Engineer: Which surface does the nanobody cover on our target, a DUF3263 domain-containing protein from Ilumatobacteraceae?

The target sequence is: MLSERHAAMLDFERSWWSNEEPRDQVVRARFQCSPENYQAELAAVLDDPAAMEHDPLVVRRLKRLRLRARQARIDGNVSAGSGEGVQA

The starting nanobody is: QVQLVETGGGLVQAGGSLRLSCVASGGTRRIDILGWFRQAPGKERDFVAGIVVEFDETYYQDSVKGRFTISRDNAKNTVYLQMNSLKPEDTAVYYCKAVDENDGLGTYDSEVWGRGTLVTVSS

Here is the predicted structure of the unmutated complex.
């Protein structure tokens, strides 16, 4: 079962873009942490099975974004590296 | 950096219709969310409608549901706002907003606004 904090993080992810206030400002005020720490915590929340039960649409969207970002880094490393010294 | 340009604003009689367009150009990252906001004189900028690109999910402020329709043309990097049954209270500068792709792991400078287009609805 998700904590109240983690449920609130998913609720925020569903709606943050529909407000004028900058995302990082809201994260600091509402979740009392740096945006960097918030993103690390959010990444762990996405991998919790209870997150999918809470808001499957937000979770699927964010997982797809994460997957594309990881793939882009891999493609960039393959494109740039190629040598045996490249740490992929 | 992605750039947004709104067009289609103008003067219209109450009950009339307008279609706004927002063309996105430039930038190297995929756009994740496109939306419309509006700012009436003396008020804060308020959400009107949005579309999440991944699944084409649409969202509307309650006061515009059934009257406004957001849509996009992926091939042209364009988002539209079809505004029907316009009321004087819809008078505002309408802004397009884009959120660039978030990698889900870090902070990003992703929120971009257009210059706005004025919509005036006369009674």

Analyst: It covers an arginine-rich helical face, including target Arg61, Arg64 and Arg68, and a loop bearing Trp16 and Trp17. Numbering is sequential along each chain, without an antibody scheme. All structures and outcomes here are computed, and none has been checked by experiment.

Engineer: What happens with p.Asn102Leu and p.Gly106Pro in the binder's CDR3?

Analyst: The variant ranks worse, so the starting design stays. Asn102 grazes target Leu65, whereas leucine finds no lasting partner. Gly106 makes a backbone hydrogen bond to target Gln39; proline instead bonds to Arg23 and rests against Leu62 and Leu65. Neither mutation can be blamed alone.

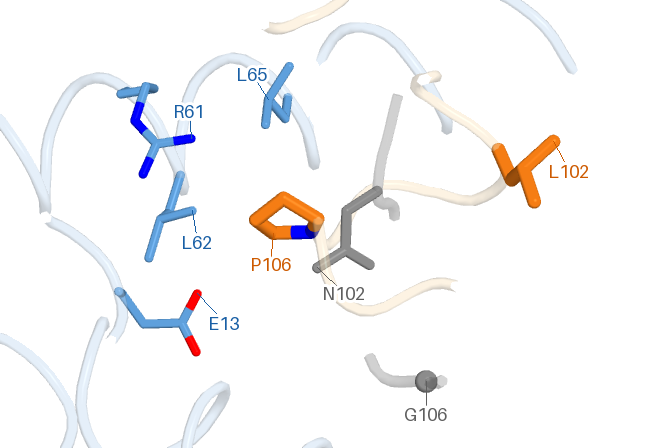
Mutations p.Asn102Leu and p.Gly106Pro near target Arg61, Leu62 and Leu65, with the old binder overlaid on the new pose, old side chains gray, new ones orange and target residues blue. Each close-up shows one of several predicted models, with close polar atoms joined by dashes; a bond that most other predictions lack is treated as absent in the text.

Engineer: How about p.Arg30Thr in CDR1 with p.Thr107Leu and p.Asp109Val in CDR3?

Analyst: Predicted affinity rises, and all three are carried forward. Arg30 puts a positive charge beside target Arg68, while threonine simply lies against it. Thr107 only brushes target Gln39, but leucine meets Pro35, Glu36 and Gln39. Asp109 has no regular partner, and valine reaches target Trp16 and Arg23. Less repulsion and more nonpolar contact probably help, though their shares are unknown.

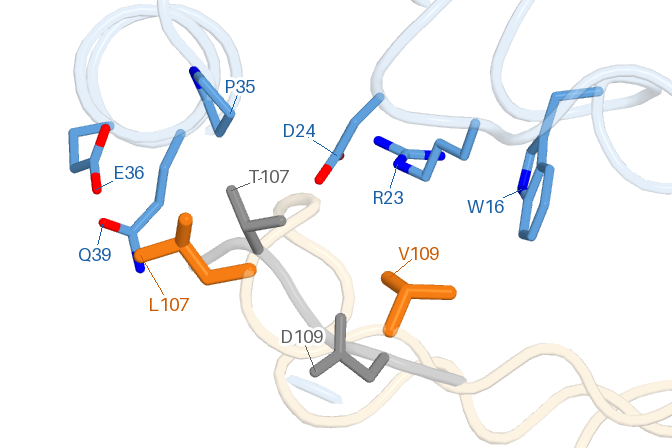
Mutations p.Thr107Leu and p.Asp109Val with target Trp16, Arg23, Pro35, Glu36 and Gln39.

Engineer: And p.Asp103Pro with p.Tyr108Val, both in CDR3?

Analyst: That ranks far worse than the best design so far. Asp103 hydrogen-bonds to target Gln39 and, backbone to backbone, to Arg66. Proline trades these bonds for contact with target Leu62 and Leu65, and binder Asn102 loses its backbone bond to target Arg68. Position 108 has no consistent contact either way, so the lost bonds are the more visible suspect.

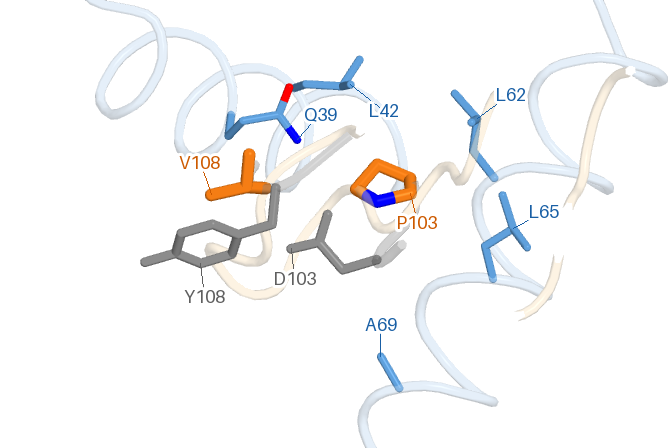
Mutations p.Asp103Pro and p.Tyr108Val with target Gln39, Leu62 and Leu65.

Engineer: What do p.Tyr59Met in CDR2 and p.Gly106Leu in CDR3 do?

Analyst: Predicted affinity falls, and neither is kept. Methionine touches target Trp17 as tyrosine does, but without an aromatic ring. Gly106 skims target Arg23 and Asp24, whereas leucine settles against Leu62 and Leu65. Binder Thr30 also leaves target Arg68. Extra hydrophobic contact does not guarantee a gain.

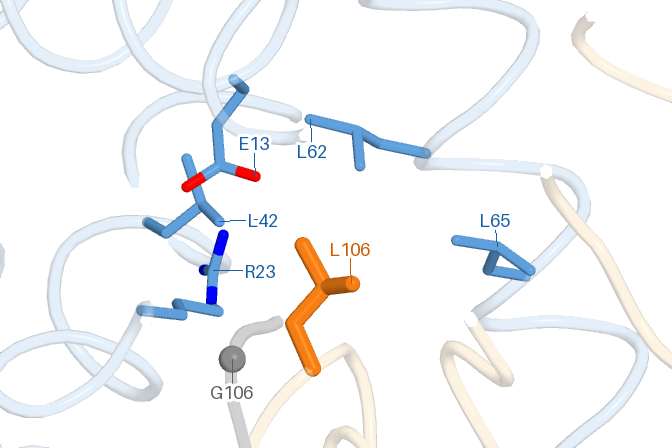
Mutation p.Gly106Leu with target Arg23, Leu62 and Leu65.

Engineer: What about p.Gly106Pro alone?

Analyst: It ranks far worse and is dropped. Proline exchanges glycine's faint contacts for an equally faint one with target Gln39. Nearby, binder Asn102 loses its bond to target Arg68, Leu105 leaves target Arg66, and Leu107 leaves target Pro35. With every replacement here coming in a poorer variant, the loop may need glycine's backbone freedom.

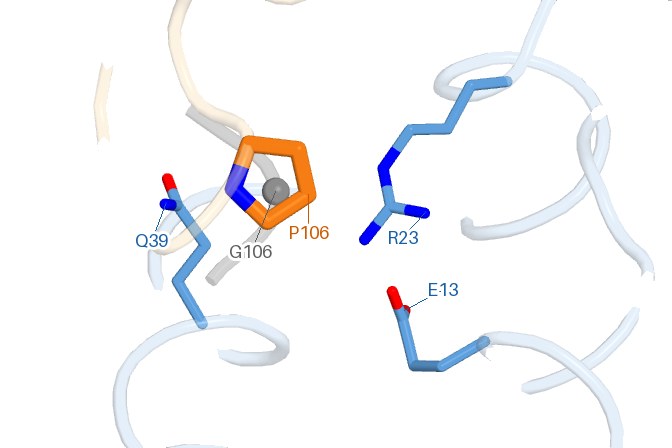
Mutation p.Gly106Pro with target Glu13, Arg23 and Gln39.

Engineer: And p.Asp103Pro by itself?

Analyst: Predicted affinity falls sharply, so aspartate stays. Its bonds to target Gln39 and Arg66 vanish, proline gains no stable contact, and binder Asn102 again loses target Arg68. Proline has neither a carboxylate nor a backbone NH, which probably makes it a poor fit for this arrangement of the loop.

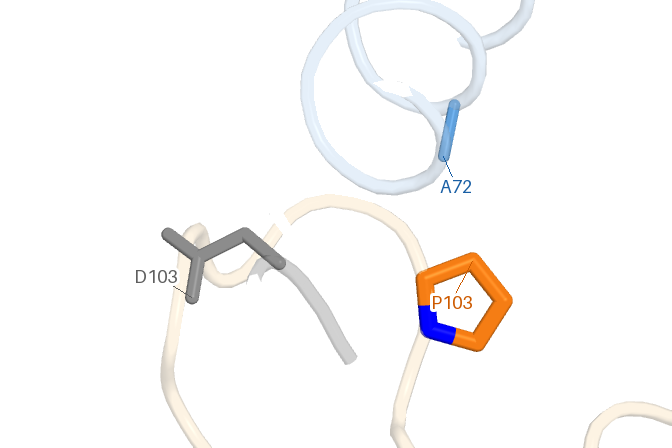
Mutation p.Asp103Pro with target Ala72, the old binder overlaid on the new pose.

Engineer: Suppose p.Asp103Pro comes with p.Leu105Val, also in CDR3?

Analyst: The pair ranks worse and is set aside. The pose shifts, and proline, lacking aspartate's bonds, only grazes target Ala69. Leu105 nestles among target Gln39, Leu42, Ala43 and Arg66, while the shorter valine merely brushes Gly81. Binder Leu107 loses target Pro35 and Gln39 too, suggesting a loosened loop.

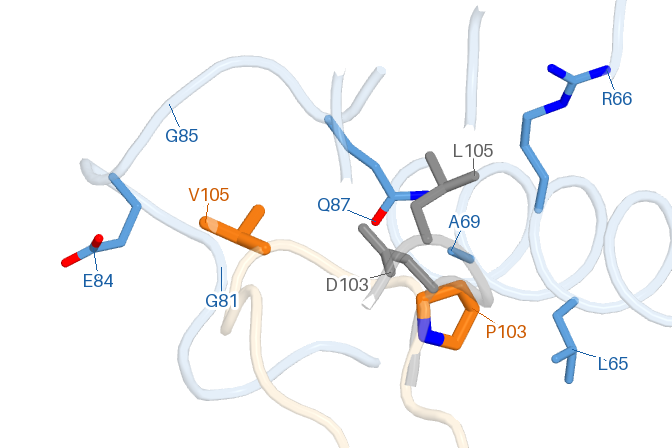
Mutations p.Asp103Pro and p.Leu105Val with target Arg66, Ala69 and Gly81, the old binder overlaid on the new pose.

Engineer: How does p.Val52Ile in CDR2 fare?

Analyst: Predicted affinity falls, and valine remains. Both side chains sit against target Trp17 and Arg61. Binder Phe55 gains contact with that arginine, but Glu54 loses it, and Thr30 leaves target Arg68. The extra carbon may nudge neighbors aside, although the contacts give no clear cause.

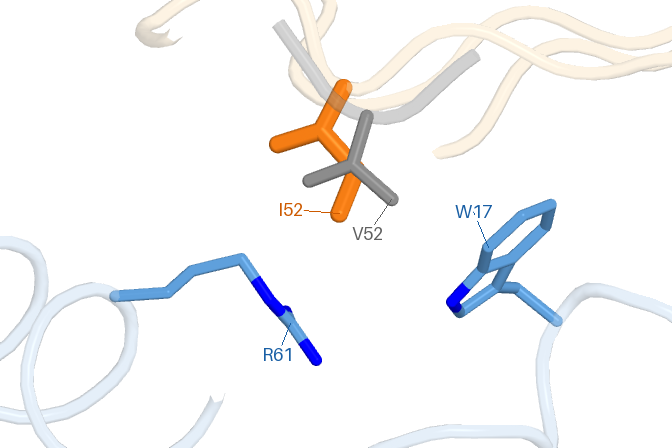
Mutation p.Val52Ile with target Trp17 and Arg61.

Engineer: What is the effect of p.Glu101Gly in CDR3?

Analyst: It ranks better and joins the best design so far. Glu101 forms a salt bridge with target Arg61 and touches Leu65, but sits near the like charge of Glu13. Glycine only skims target Leu65 and Ala69, and the pose shifts. Binder Arg29 now makes a backbone bond to target Arg68, touches Ala72 and pairs with Asp75. Some contacts go, including the bridge from binder Asp32 to target Arg68. Relieved repulsion and a more flexible loop plausibly outweigh the losses.

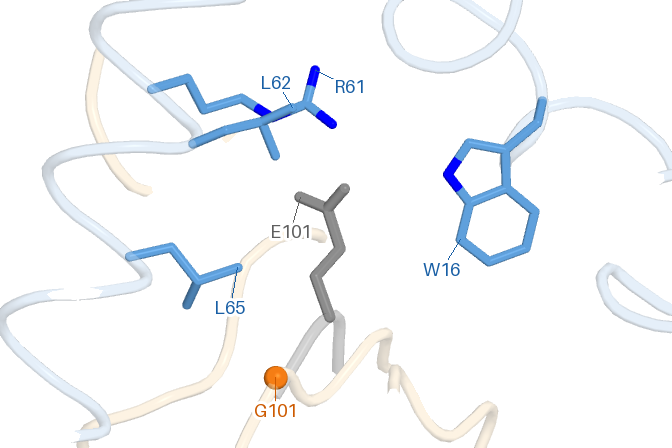
Mutation p.Glu101Gly with target Trp16, Arg61, Leu62 and Leu65.

Engineer: What about p.Ile33Tyr in CDR1, p.Tyr59Phe in CDR2 and p.Lys97His in CDR3?

Analyst: This variant ranks far worse and is discarded. All three original residues engage target Trp17, Ile33 and Tyr59 by packing and Lys97 by a hydrogen bond to its backbone. The variant cannot be placed reliably on the target, so its contacts are unknown. Disturbing that tryptophan's surroundings is a plausible cause.

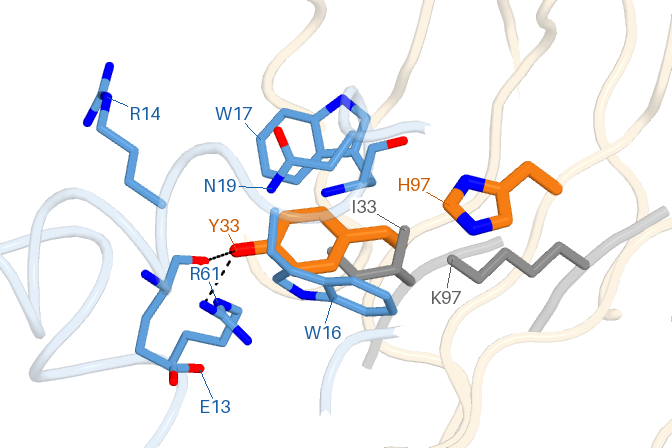
Mutations p.Ile33Tyr and p.Lys97His with target Trp16, Trp17 and Asn19.

Engineer: And p.Ile33Leu alone?

Analyst: Predicted affinity falls, so isoleucine stays. Leucine still meets target Trp17, and the contacts do not explain the decline. Isoleucine's branching close to the backbone may simply fit better.

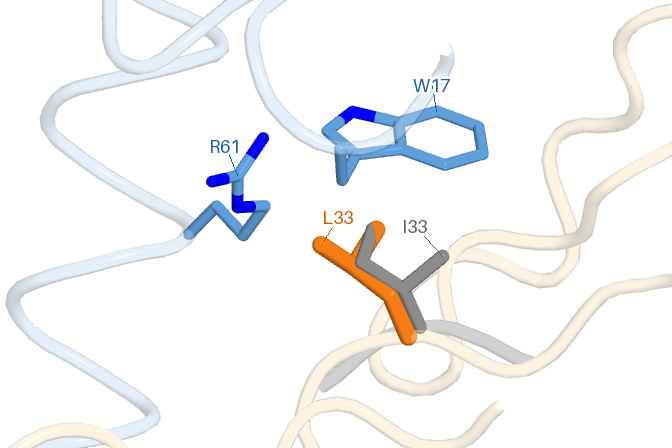
Mutation p.Ile33Leu with target Trp17 and Arg61.

Engineer: How do p.Arg29Glu, p.Glu54Gln and p.Glu111Asp, one in each CDR, work together?

Analyst: They rank far worse, and none is retained. Glu29 keeps target Arg68 and Ala72 but cannot form arginine's salt bridge with Asp75. Neutral Gln54 replaces the bridges to target Arg64 and Arg68 with hydrogen bonds to Arg64 and the Arg61 backbone. The shorter Asp111 keeps target Trp16 but loses the bond to the Arg23 backbone. Any of these losses could contribute.

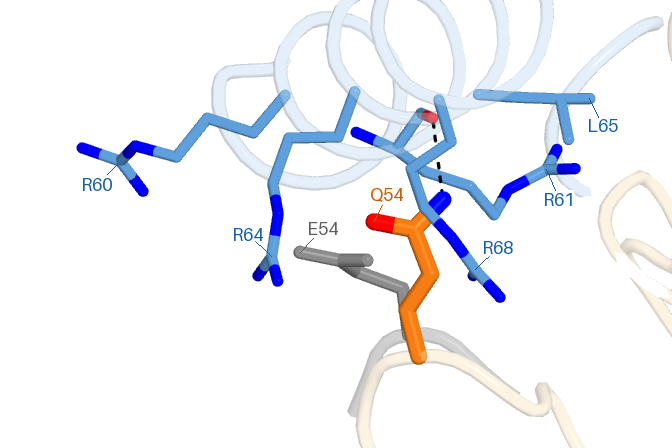
Mutation p.Glu54Gln with target Arg61, Arg64 and Arg68.

Engineer: What follows from p.Asp32Tyr and p.Ile33Leu in CDR1 with p.Glu54Val in CDR2?

Analyst: Predicted affinity falls steeply, leaving the best design so far unchanged. Tyr32 keeps target Leu65 but loses aspartate's bridge to Arg61. Val54 touches target Arg68, with glutamate's bridges to it and Arg64 gone. Leu33, already unfavorable alone, still meets target Trp17. Stripping acids from opposite a basic helix probably adds to the cost.

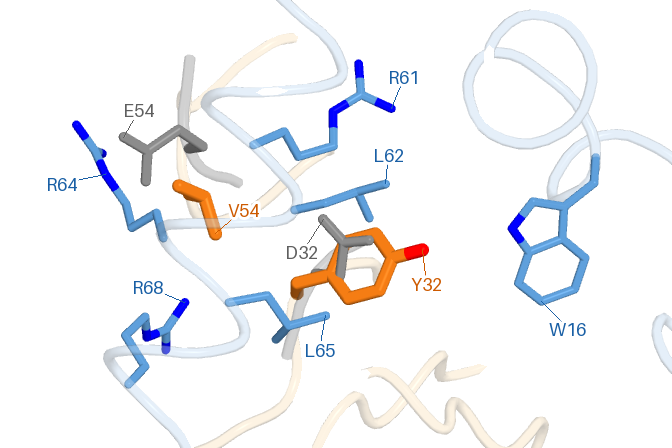
Mutations p.Asp32Tyr and p.Glu54Val with target Arg61, Arg64, Leu65 and Arg68.

Engineer: And p.Arg29Gln with p.Asp32Ile, both in CDR1?

Analyst: Far worse is how they rank, so both are dropped. Gln29 holds none of arginine's contacts with target Arg68, Ala72 and Asp75. Ile32 loses the bridge to target Arg61 and only brushes Leu65 and Arg68. Binder Ile31 also loses its backbone bond to target Arg68, so CDR1 seems to slacken against the helix.

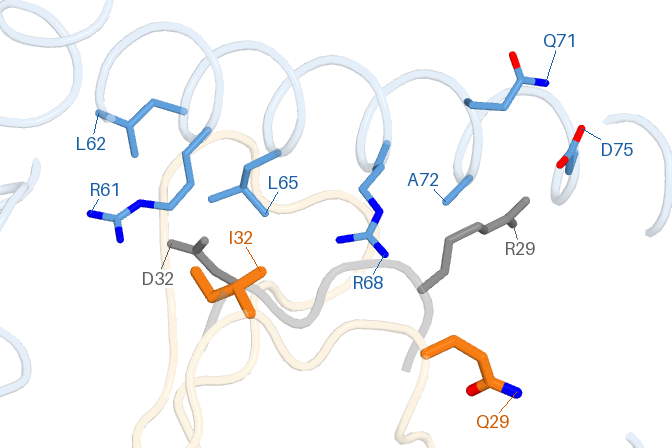
Mutations p.Arg29Gln and p.Asp32Ile with target Arg61, Arg68, Ala72 and Asp75.

Engineer: What happens with p.Arg29Ser and p.Asp103Pro?

Analyst: Predicted affinity rises, and both enter the best design so far. Ser29 gives up target Ala72 and Asp75 but keeps the backbone bond to Arg68. In the pose that follows p.Glu101Gly, Asp103 only grazes target Ala69 and Arg73, while proline lies against Ala72 and Arg73. Binder Leu107 gains target Leu42, Leu46 and Leu62. Proline may be acceptable now because aspartate's earlier bonds are already gone, though neither mutation is isolated in this setting.

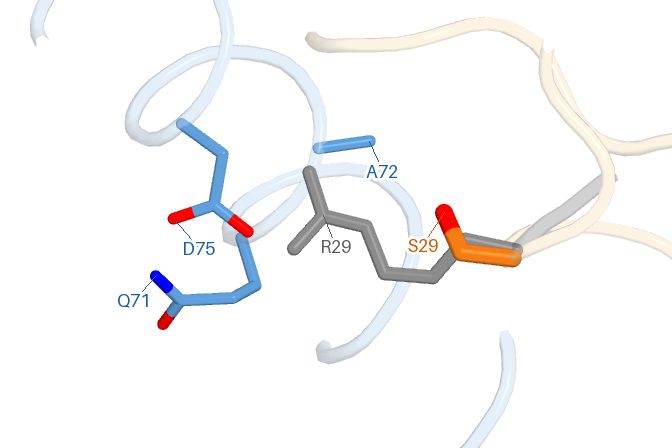
Mutation p.Arg29Ser with target Gln71, Ala72 and Asp75.

Engineer: How does p.Asp32Glu compare?

Analyst: It ranks far worse, so aspartate stays. Glutamate keeps the charge and the contact with target Leu65, but its salt bridge goes to Arg68 instead of Arg61. Binder Ile31 loses its backbone bond to target Arg68. Length appears to matter here as well as charge.

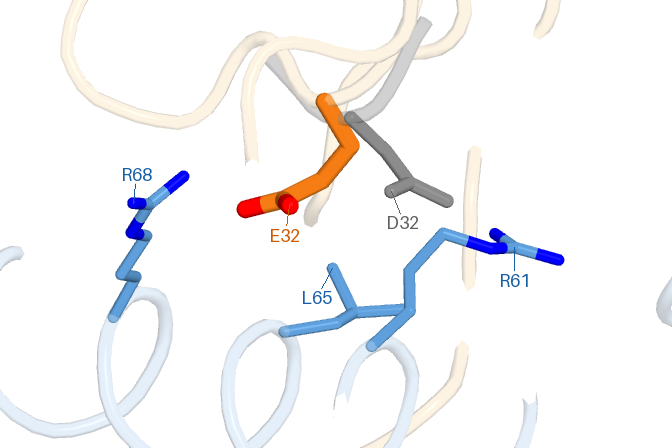
Mutation p.Asp32Glu with target Arg61, Leu65 and Arg68.

Engineer: Which design is best overall?

Analyst: The one carrying p.Arg29Ser, p.Arg30Thr, p.Glu101Gly, p.Asp103Pro, p.Thr107Leu and p.Asp109Val. It ranks far better than the start, with a confidently modelled interface.

Its sequence is: QVQLVETGGGLVQAGGSLRLSCVASGGTSTIDILGWFRQAPGKERDFVAGIVVEFDETYYQDSVKGRFTISRDNAKNTVYLQMNSLKPEDTAVYYCKAVDGNPGLGLYVSEVWGRGTLVTVSS

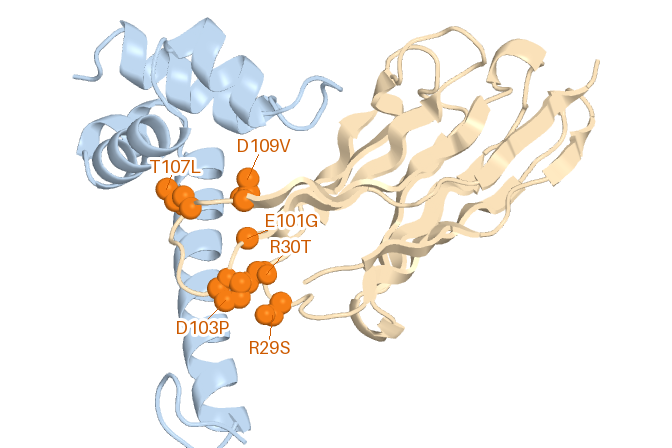
The final complex, with the target pale blue, the binder pale orange and side chains that differ from the start as orange spheres.

Engineer: So what does this target want from a binder?

Analyst: The predictions favor precisely placed acids opposite its basic helix: binder Asp32 for target Arg61, and Glu54 for Arg64 and Arg68. The backbones of binder Ser29 and Ile31 also bond to that last arginine, while Val52 and Phe55 lean on target Arg61.

The target's tryptophan loop suits nonpolar and aromatic partners, with binder Ile33, Phe47 and Tyr59 at Trp17, and Val99 and Val109 at Trp16. Binder Arg45 pairs with target Glu20, and Glu111 bonds to the target's Arg23 backbone.

In CDR3, the predictions favor glycine at 101 and 106, and leucine at 107 against target Leu42, Leu46 and Leu62. They argue against like charges near target Glu13 or Arg68, a longer acid at binder position 32, and even close substitutes for Ile33 or Val52. Proline at 103 is favored only in the company of Gly101 and Ser29, and is best avoided where aspartate still holds the loop with hydrogen bonds.